The target was the uncharacterized protein AF_0307 from Archaeoglobus fulgidus.

Target sequence: GSAVDYILEKNFGDRFVKKEFKLWPYYENIKEVIKWIENESDAVAFSSHTARLFDSTLLERRGIKIIPIIFVRHPIIRIHSAYHYERKQVDIFRPGPVIARNTDFKGYVEIRLAIPRQEFNVSNFHVFRLADMLHGEKNMKPLEKALIALKRLPFIGLVEEFEKSMTKLEETVREYFPEFKASVIRTNVQFSPDMPLEERLKIIKNEVGKDFYKKLMEINEEDMVLWEKVVDMYKEGF

Starting nanobody, numbered sequentially along the chain: QWQLVESGGGLVQAGGSLRLSCTASGFTFSSYAMGWYRQTAGNEREWVAFITSGGSTTYADSVKGRFTISRDNAKNTVYLQMNSLKPEDTAVYYCAKLSYRYGSKTWYDYWGQGTPVTVSS

Predicted complex (target, then binder):
């Protein structure tokens, strides 16, 4: 998110770069991402909303170590926040902002589910993105791929435990960049602390109604499993 | 069980108009988002327009400003008004009901038999 981009920019300055890619097809996406990483020879930090995850051995054979910085968030909260973020965008070409500006939250979910290759925005988003690490494993279920990816990642963040996540990020990155600092707690000081998770979920449930909320939870069952695993990891002090 | 019956297709000259209708039965129509898709020979079905259960609409870029989707919940019917038709609009048009089933590639499985539209130059 933007807080992570801020941290990377502060630490790396002109050696921090951003780029976006076409999401489909998968192998063209990763081809372009790998080219970007290789061509930006002076850069050490890379940010993209549309770069898809791949097996890090693809670059390690070329002498490039990759530390993916990935966060998970309660899936219902993530979708609701994405809706409100996209409503604020003035983009007329990308379907997300157009849909969000022209619907309520329930309608946003309904339409994203109906458009090919957009359902992942509102259904098991984190599983979809993590499963890309094992994209070639065609006989493996998406959740299984995501859980394996979770075990292989050098870092996973939890938005609900942002301060602890920043501490973990510092530990991970300082192996390679000893002066790295992720201590920008409250970088958005005008932003009020979020209300407790359960209260936010209740508000969303009231907004969309019980029947639709149940459906929303059902289409995000795998993300709930993944999120709970990460919550448990943070409770155990991993 | 669920039925969607499309009608209103036909042959029309470029620049002309057609109004497609889709009558639904076997489910609570007002509770579901509805949509129109189209398919040309040898290609996958492509999204054309959607209308939410609450009446909000969205369109594919290729039809914006020319096509209008609407619904009449009392008649269990969704419409597609197609104006300023072009030869590239030639396709079989399908009405669809949004499915919420997880793990299925079938949220497009609830559509009718289609109504062909031919736009001659």
């Amino acid at each position: 998110g933007s807080a992570v981009d801020y941290i990377l920019e502060k630490n790396f300055g002109d050696r921090f770069v951003k780029k976006e890619f076409k999401l489909w097809p998968y192998y063209e996406n990763i081809k372009e991402v790998i080219k970007w990483i290789e061509n930006e020879s002076d850069a050490v930090a890379f940010s993209s909303h549309t770069a898809r995850l791949f097996d890090s051995t693809l670059l390690e054979r070329r002498g490039i170590k990759i530390i993916p910085i990935i966060f998970v968030r309660h899936p219902i909260i993530r979708i609701h926040s994405a809706y409100h973020y996209e409503r604020k965008q003035v983009d007329i070409f990308r379907p997300g902002p157009v849909i969000a500006r022209n619907t309520d939250f329930k309608g946003y979910v309904e339409i994203r589910l109906a458009i090919p290759r957009q359902e992942f925005n509102v259904s098991n988003f984190h599983v979809f993105r993590l499963a890309d690490m094992l994209h070639g494993e065609k006989n493996m279920k998406p959740l299984e791929k995501a859980l394996i990816a979770l075990k292989r990642l050098p870092f996973i963040g939890l938005v609900e435990e942002f301060e602890k996540s920043m501490t973990k990020l510092e530990e991970t990155v300082r192996e390679y960049f000893p002066e790295f600092k992720a201590s920008v707690i409250r970088t958005n000081v005008q932003f009020s602390p979020d209300m407790p998770l359960e209260e936010r979920l209740k508000i969303i449930k009231n907004e969309v109604g019980k029947d639709f909320y149940k459906k929303l939870m059902e289409i995000n069952e795998e993300d709930m499993v993944l999120w709970e695993k990460v919550v448990d990891m943070y409770k155990e002090g991993f | 069980q669920w039925q969607l019956v499309e009608s209103g297709g036909g042959l029309v000259q470029a620049g002309g108009s057609l109004r497609l209708s889709c009558t639904a039965s076997g489910f609570t129509f007002s509770s579901y988002a509805m949509g129109w898709y189209r398919q040309t020979a040898g290609n996958e079905r492509e999204w054309v327009a959607f209308i939410t259960s609450g009446g909000s609409t969205t369109y594919a870029d290729s039809v914006k400003g020319r096509f209008t989707i609407s619904r009449d919940n009392a008649k269990n019917t969704v419409y597609l008004q197609m104006n300023s038709l072009k030869p590239e609009d030639t396709a079989v048009y399908y009405c669809a009901k949004l499915s919420y089933r997880y793990g299925s590639k079938t949220w497009y499985d609830y559509w009718g038999q289609g109504t062909p539209v031919t736009v001659s130059s």

All structures and outcomes here are computed predictions, and none was confirmed by experiment.

## Step 1: Q1E, M34I, Y102R

Combining Q1E in the binder's framework, M34I in CDR1 and Y102R in CDR3 left predicted binding as poor as before. Neither this variant nor the starting nanobody could be placed reliably on the target, so there were no contacts to compare. The starting design remained the baseline.

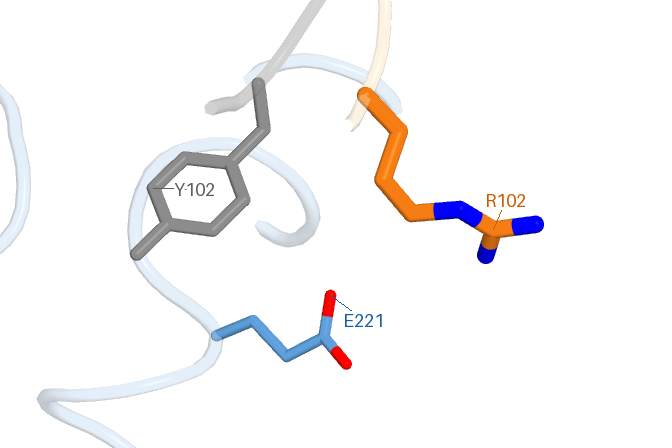
Binder edit Y102R near target E221, with the old side chain in gray (overlaid on the new pose), the new one in orange and the target in blue. In every panel, a dashed line is a polar contact in that particular model; the text follows the consensus of the predictions, so the two can differ.

## Step 2: D61E, K105Y

The framework edit D61E and the CDR3 edit K105Y made no difference to predicted binding. The nanobody still lacked a credible position on the target, and both edits were dropped.

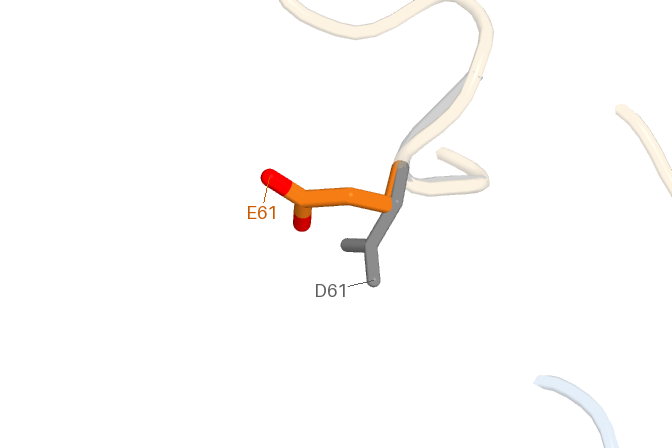
Binder edit D61E, overlaid on the new pose, with no target residue close enough to draw.

## Step 3: L98K, Y102M, Y108V

Three CDR3 edits, L98K, Y102M and Y108V, greatly improved predicted binding. A defined complex emerged, with binder K98 lying against target L113, A114 and I115 and forming a salt bridge with E119. Lysine plausibly suited this spot because its hydrocarbon stem can cover a nonpolar surface while its charged tip reaches an acid.

Binder M102 and V108 made no stable contacts, though removing two bulky tyrosines might also have helped. The gain could not be assigned to one edit, and all three entered the baseline.

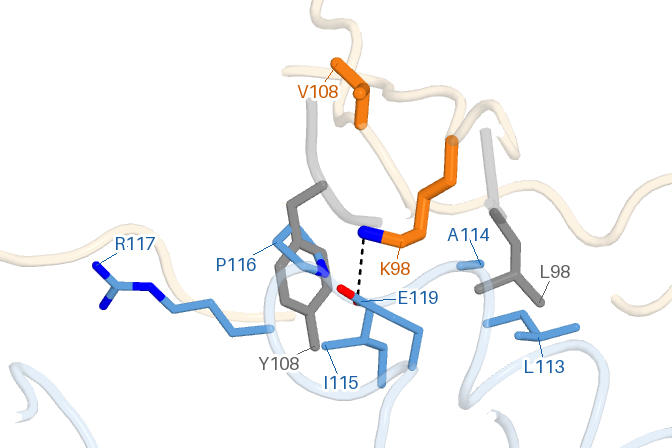
Binder edits L98K and Y108V, overlaid on the new pose, with target L113 through R117 and E119.

## Step 4: T52S, V108Y

Pairing T52S in CDR2 with V108Y in CDR3 was predicted to impair binding severely. Binder T52 had rested against target G107 and I111, while binder V108 had no regular partner. After the edits, the complex could no longer be modelled with confidence. Losing threonine's methyl group, adding a large ring, or both could have been responsible. Neither edit was kept.

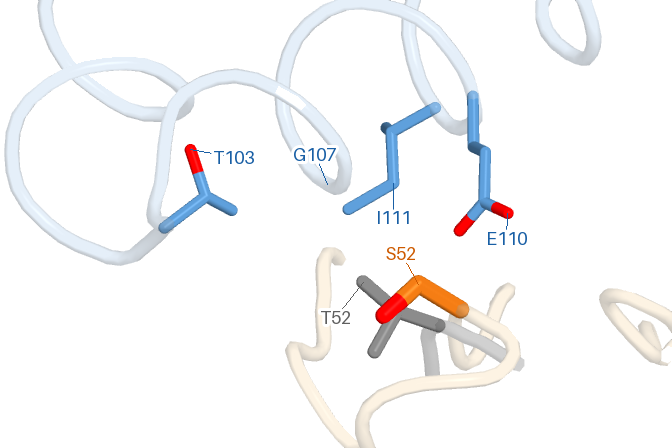
Binder edit T52S beside target T103, G107, E110 and I111.

## Step 5: A33H

Predicted binding was sharply reduced by A33H in CDR1. The alanine had sat against E110 on a target helix, and with histidine there the nanobody lost its defined placement. The ring probably needed more room than this close approach allowed, so the baseline retained alanine.

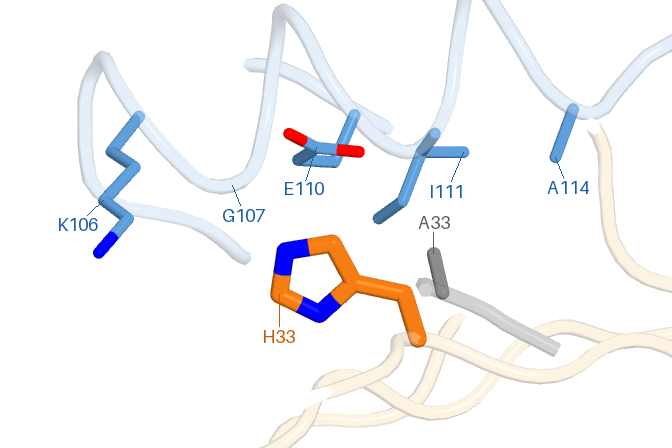
Binder edit A33H with target K106, G107, E110, I111 and A114.

## Step 6: F50V, K98L, R101T

With F50V in CDR2 and K98L and R101T in CDR3, predicted binding was essentially unchanged. Binder V50 kept phenylalanine's contacts with target I111 and A114 but not I115. Binder L98 touched only target A114, giving up the salt bridge, and position 101 had no steady partner in either form.

The nanobody also shifted, bringing its framework W47 onto target I115 and P116. Gains and losses may have cancelled, and the baseline stood.

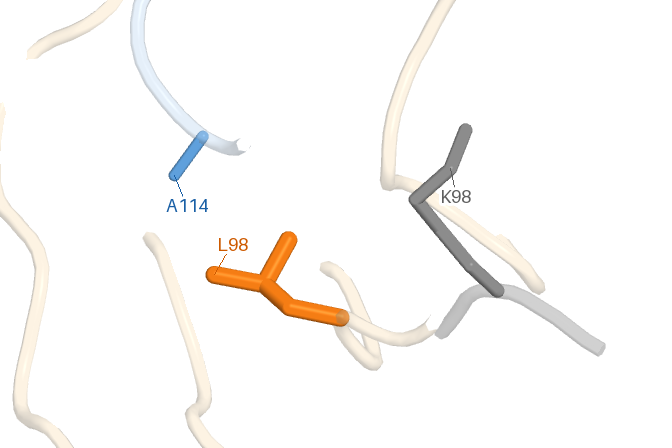
Binder edit K98L, overlaid on the new pose, beside target A114.

## Step 7: T58F, V108Y

Together, T58F in CDR2 and V108Y in CDR3 greatly reduced predicted binding. Binder T58 had leaned on target V98 and I99, and no trustworthy arrangement survived the edits. Replacing two compact side chains with aromatic ones may have crowded the interface, but their effects could not be separated. Both were discarded.

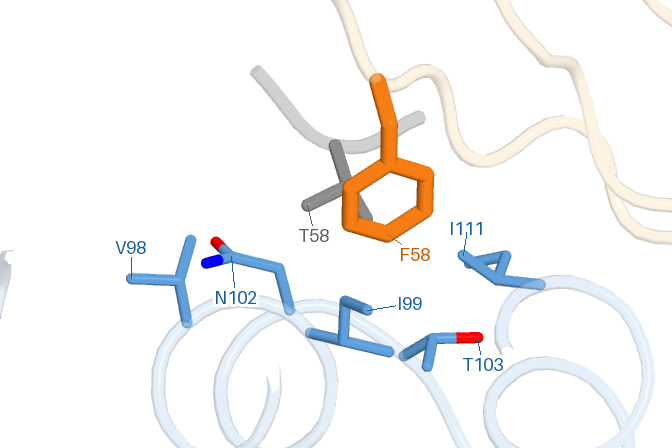
Binder edit T58F among target V98, I99, N102, T103 and I111.

## Step 8: F50V

On its own, the CDR2 edit F50V was predicted to improve binding substantially. Phenylalanine had touched target I111, A114 and I115, whereas valine here touched only A114. As the nanobody shifted, its W47 settled onto target I115 and P116, its T58 moved from target V98 and I99 to I111, and its Y37 left target P116.

The smaller side chain seemingly let its neighbours fit the hydrophobic patch better, and F50V joined the baseline. The comparison also implied that K98L, R101T or both had offset this benefit in step 6.

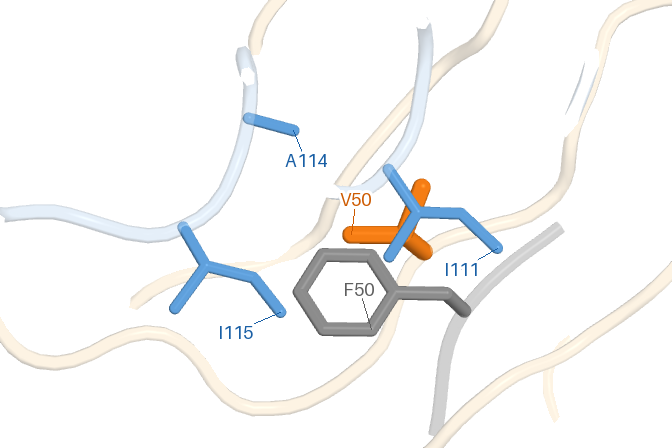
Binder edit F50V facing target I111, A114 and I115.

## Step 9: V108Y

The single CDR3 edit V108Y left predicted binding about level. Neither side chain engaged the target consistently, but the pose moved. Binder Y100 traded packing against target I219 for a hydrogen bond to E218, and the backbone of binder S99 bonded to target K215.

Tyrosine was therefore tolerated on this baseline, although that did not settle its role in steps 4 and 7, when the binder still carried F50. Valine stayed.

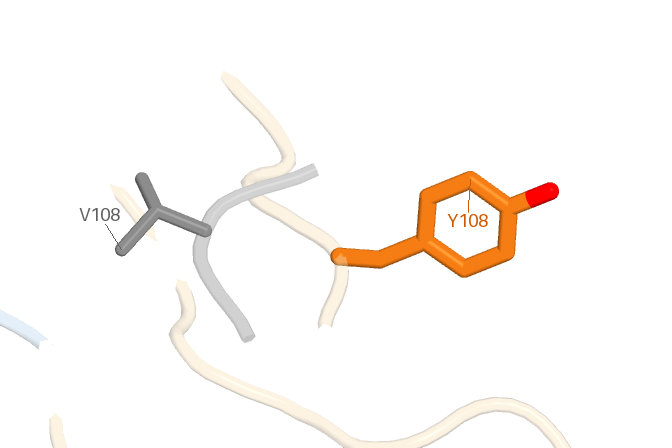
Binder edit V108Y, overlaid on the new pose, with no target residue in drawing range.

## Step 10: Y32Q

In CDR1, Y32Q improved predicted binding and was carried forward. Both side chains only grazed target K215, and the contact gained lay elsewhere, between binder K105 and target E222. These contacts did not clearly explain the improvement.

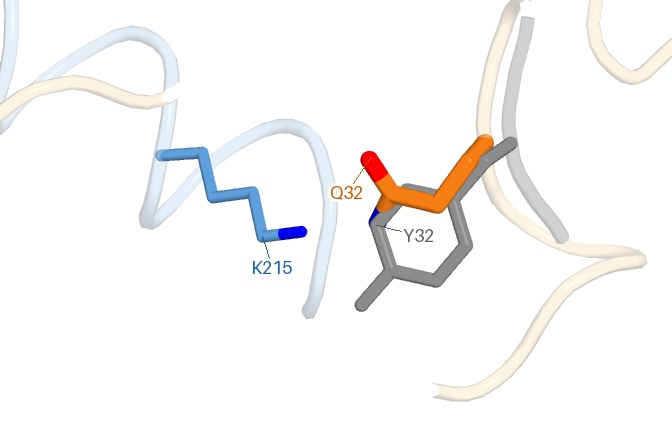
Binder edit Y32Q near target K215.

## Step 11: T52S, K98L, V108Y

Predicted binding held roughly steady when T52S in CDR2 was combined with K98L and V108Y in CDR3. Binder S52 kept contact with target I111 but lost G107 and E110. Binder L98 lay against target E110 and L113, without lysine's salt bridge to E119 or its hydrogen bond to the L113 backbone.

In the shifted pose, binder Y108 hydrogen-bonded to the backbone of target E110 and covered L113 and A114, while binder S56 bonded to target N102 and T103. These additions may have compensated for the losses. The baseline was retained.

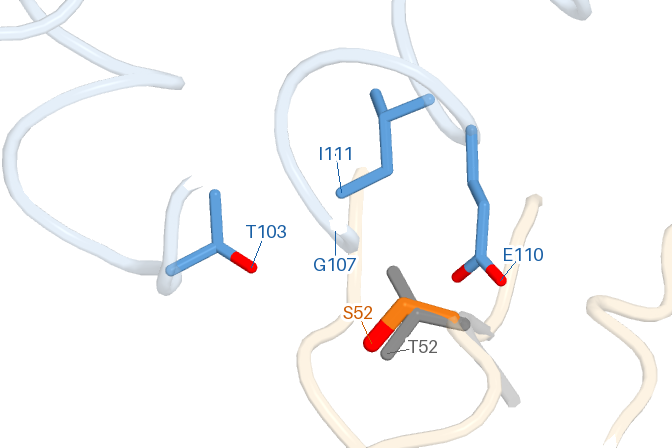
Binder edit T52S with target T103, G107, E110 and I111.

## Step 12: R101T

The CDR3 edit R101T had no appreciable effect on predicted binding and was not adopted. Neither arginine nor threonine held a contact with the target, which probably explained the tolerance despite some rearrangement elsewhere. This made K98L the likelier liability in step 6, though the baselines differed.

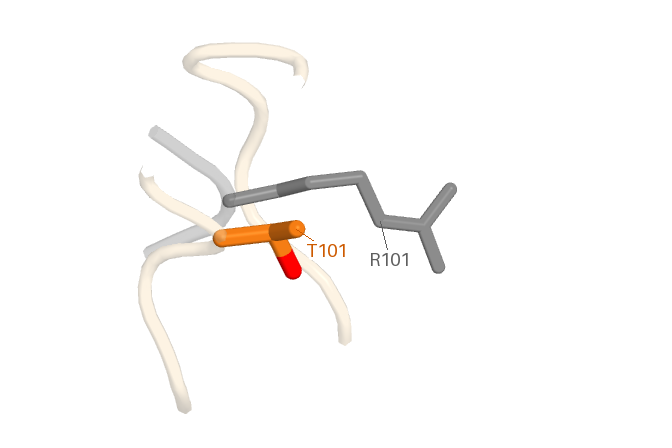
Binder edit R101T, with no target residue near enough to show.

## Step 13: T106Y

Introducing T106Y into CDR3 was predicted to impair binding. Neither residue contacted the target steadily, so the effect appeared to be indirect. Binder Y100 and M102 gained packing, but binder K105 lost its salt bridge to target E221 and its contact with E222. The larger side chain may have disturbed how the loop met this acidic patch, and threonine was kept.

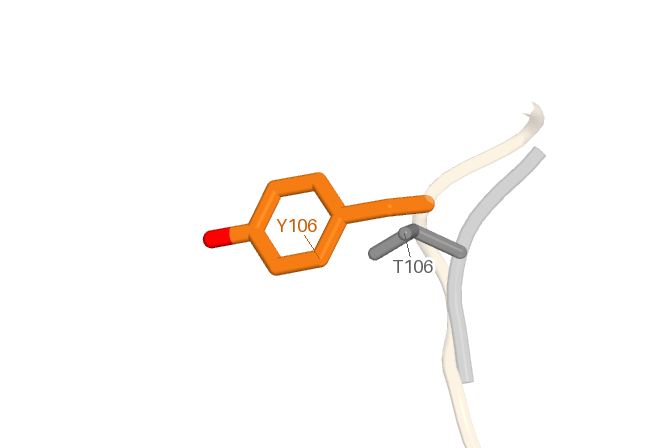
Binder edit T106Y, with no target residue close enough to appear.

## Step 14: K98W, W107F

The CDR3 edits K98W and W107F reduced predicted binding by a wide margin. Binder W98 preserved the hydrogen bond to the backbone of target L113 but could not form the salt bridge with E119. Binder F107 still lay against target L113, E119, S123 and I219, but lacked the ring NH that lets tryptophan hydrogen-bond to S123. Binder K105 also lost its salt bridge to target E221.

Much of the packing survived, which pointed to lost polar interactions as a likely cause without singling out either edit. Both were rejected.

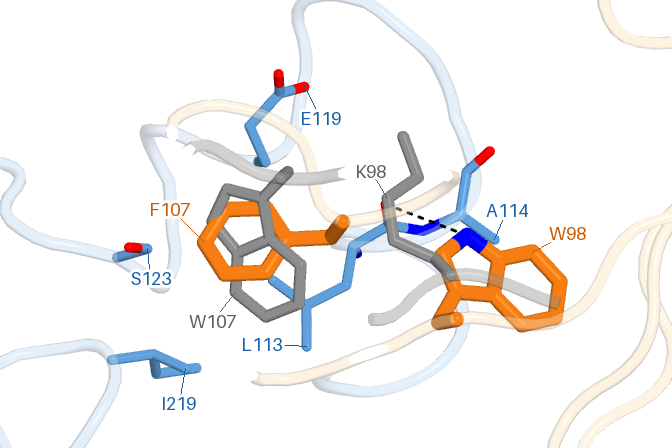
Binder edits W107F and K98W with target L113, A114, E119, S123 and I219.

## The resulting design

The best design overall was the baseline from step 10, carrying Y32Q, F50V, L98K, Y102M and Y108V. Its interface was modelled confidently, and predicted binding was greatly improved over the start.

Final sequence: QWQLVESGGGLVQAGGSLRLSCTASGFTFSSQAMGWYRQTAGNEREWVAVITSGGSTTYADSVKGRFTISRDNAKNTVYLQMNSLKPEDTAVYYCAKKSYRMGSKTWVDYWGQGTPVTVSS

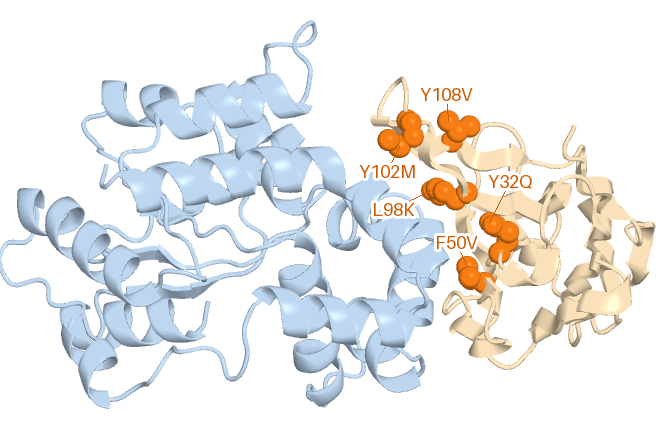
The whole final complex, with the target in pale blue, the binder in pale orange and side chains that differ from the start as orange spheres.

The predictions favored compact binder residues against the target helix spanning G107 to A114. Binder A33, V50, T52 and T58 lined this surface, with binder S53 hydrogen-bonding to target E110. The framework aromatics W47 and Y37 covered the adjoining target I115 and P116.

In CDR3, they favored side chains that combine packing with polar bonds: K98 paired with target E119, K105 with target E221, and W107 with target S123. Binder Y100 and M102 added packing around target E218. At the interface's edge, binder position 32 did better with glutamine than tyrosine, for unclear reasons.

The clearest thing to avoid, by these predictions, was an aromatic ring at binder position 33, 50 or 106. Giving up the CDR3 salt bridges or the W107 hydrogen bond also looked costly unless other bonds compensated, though that evidence came from combined edits and indirect effects.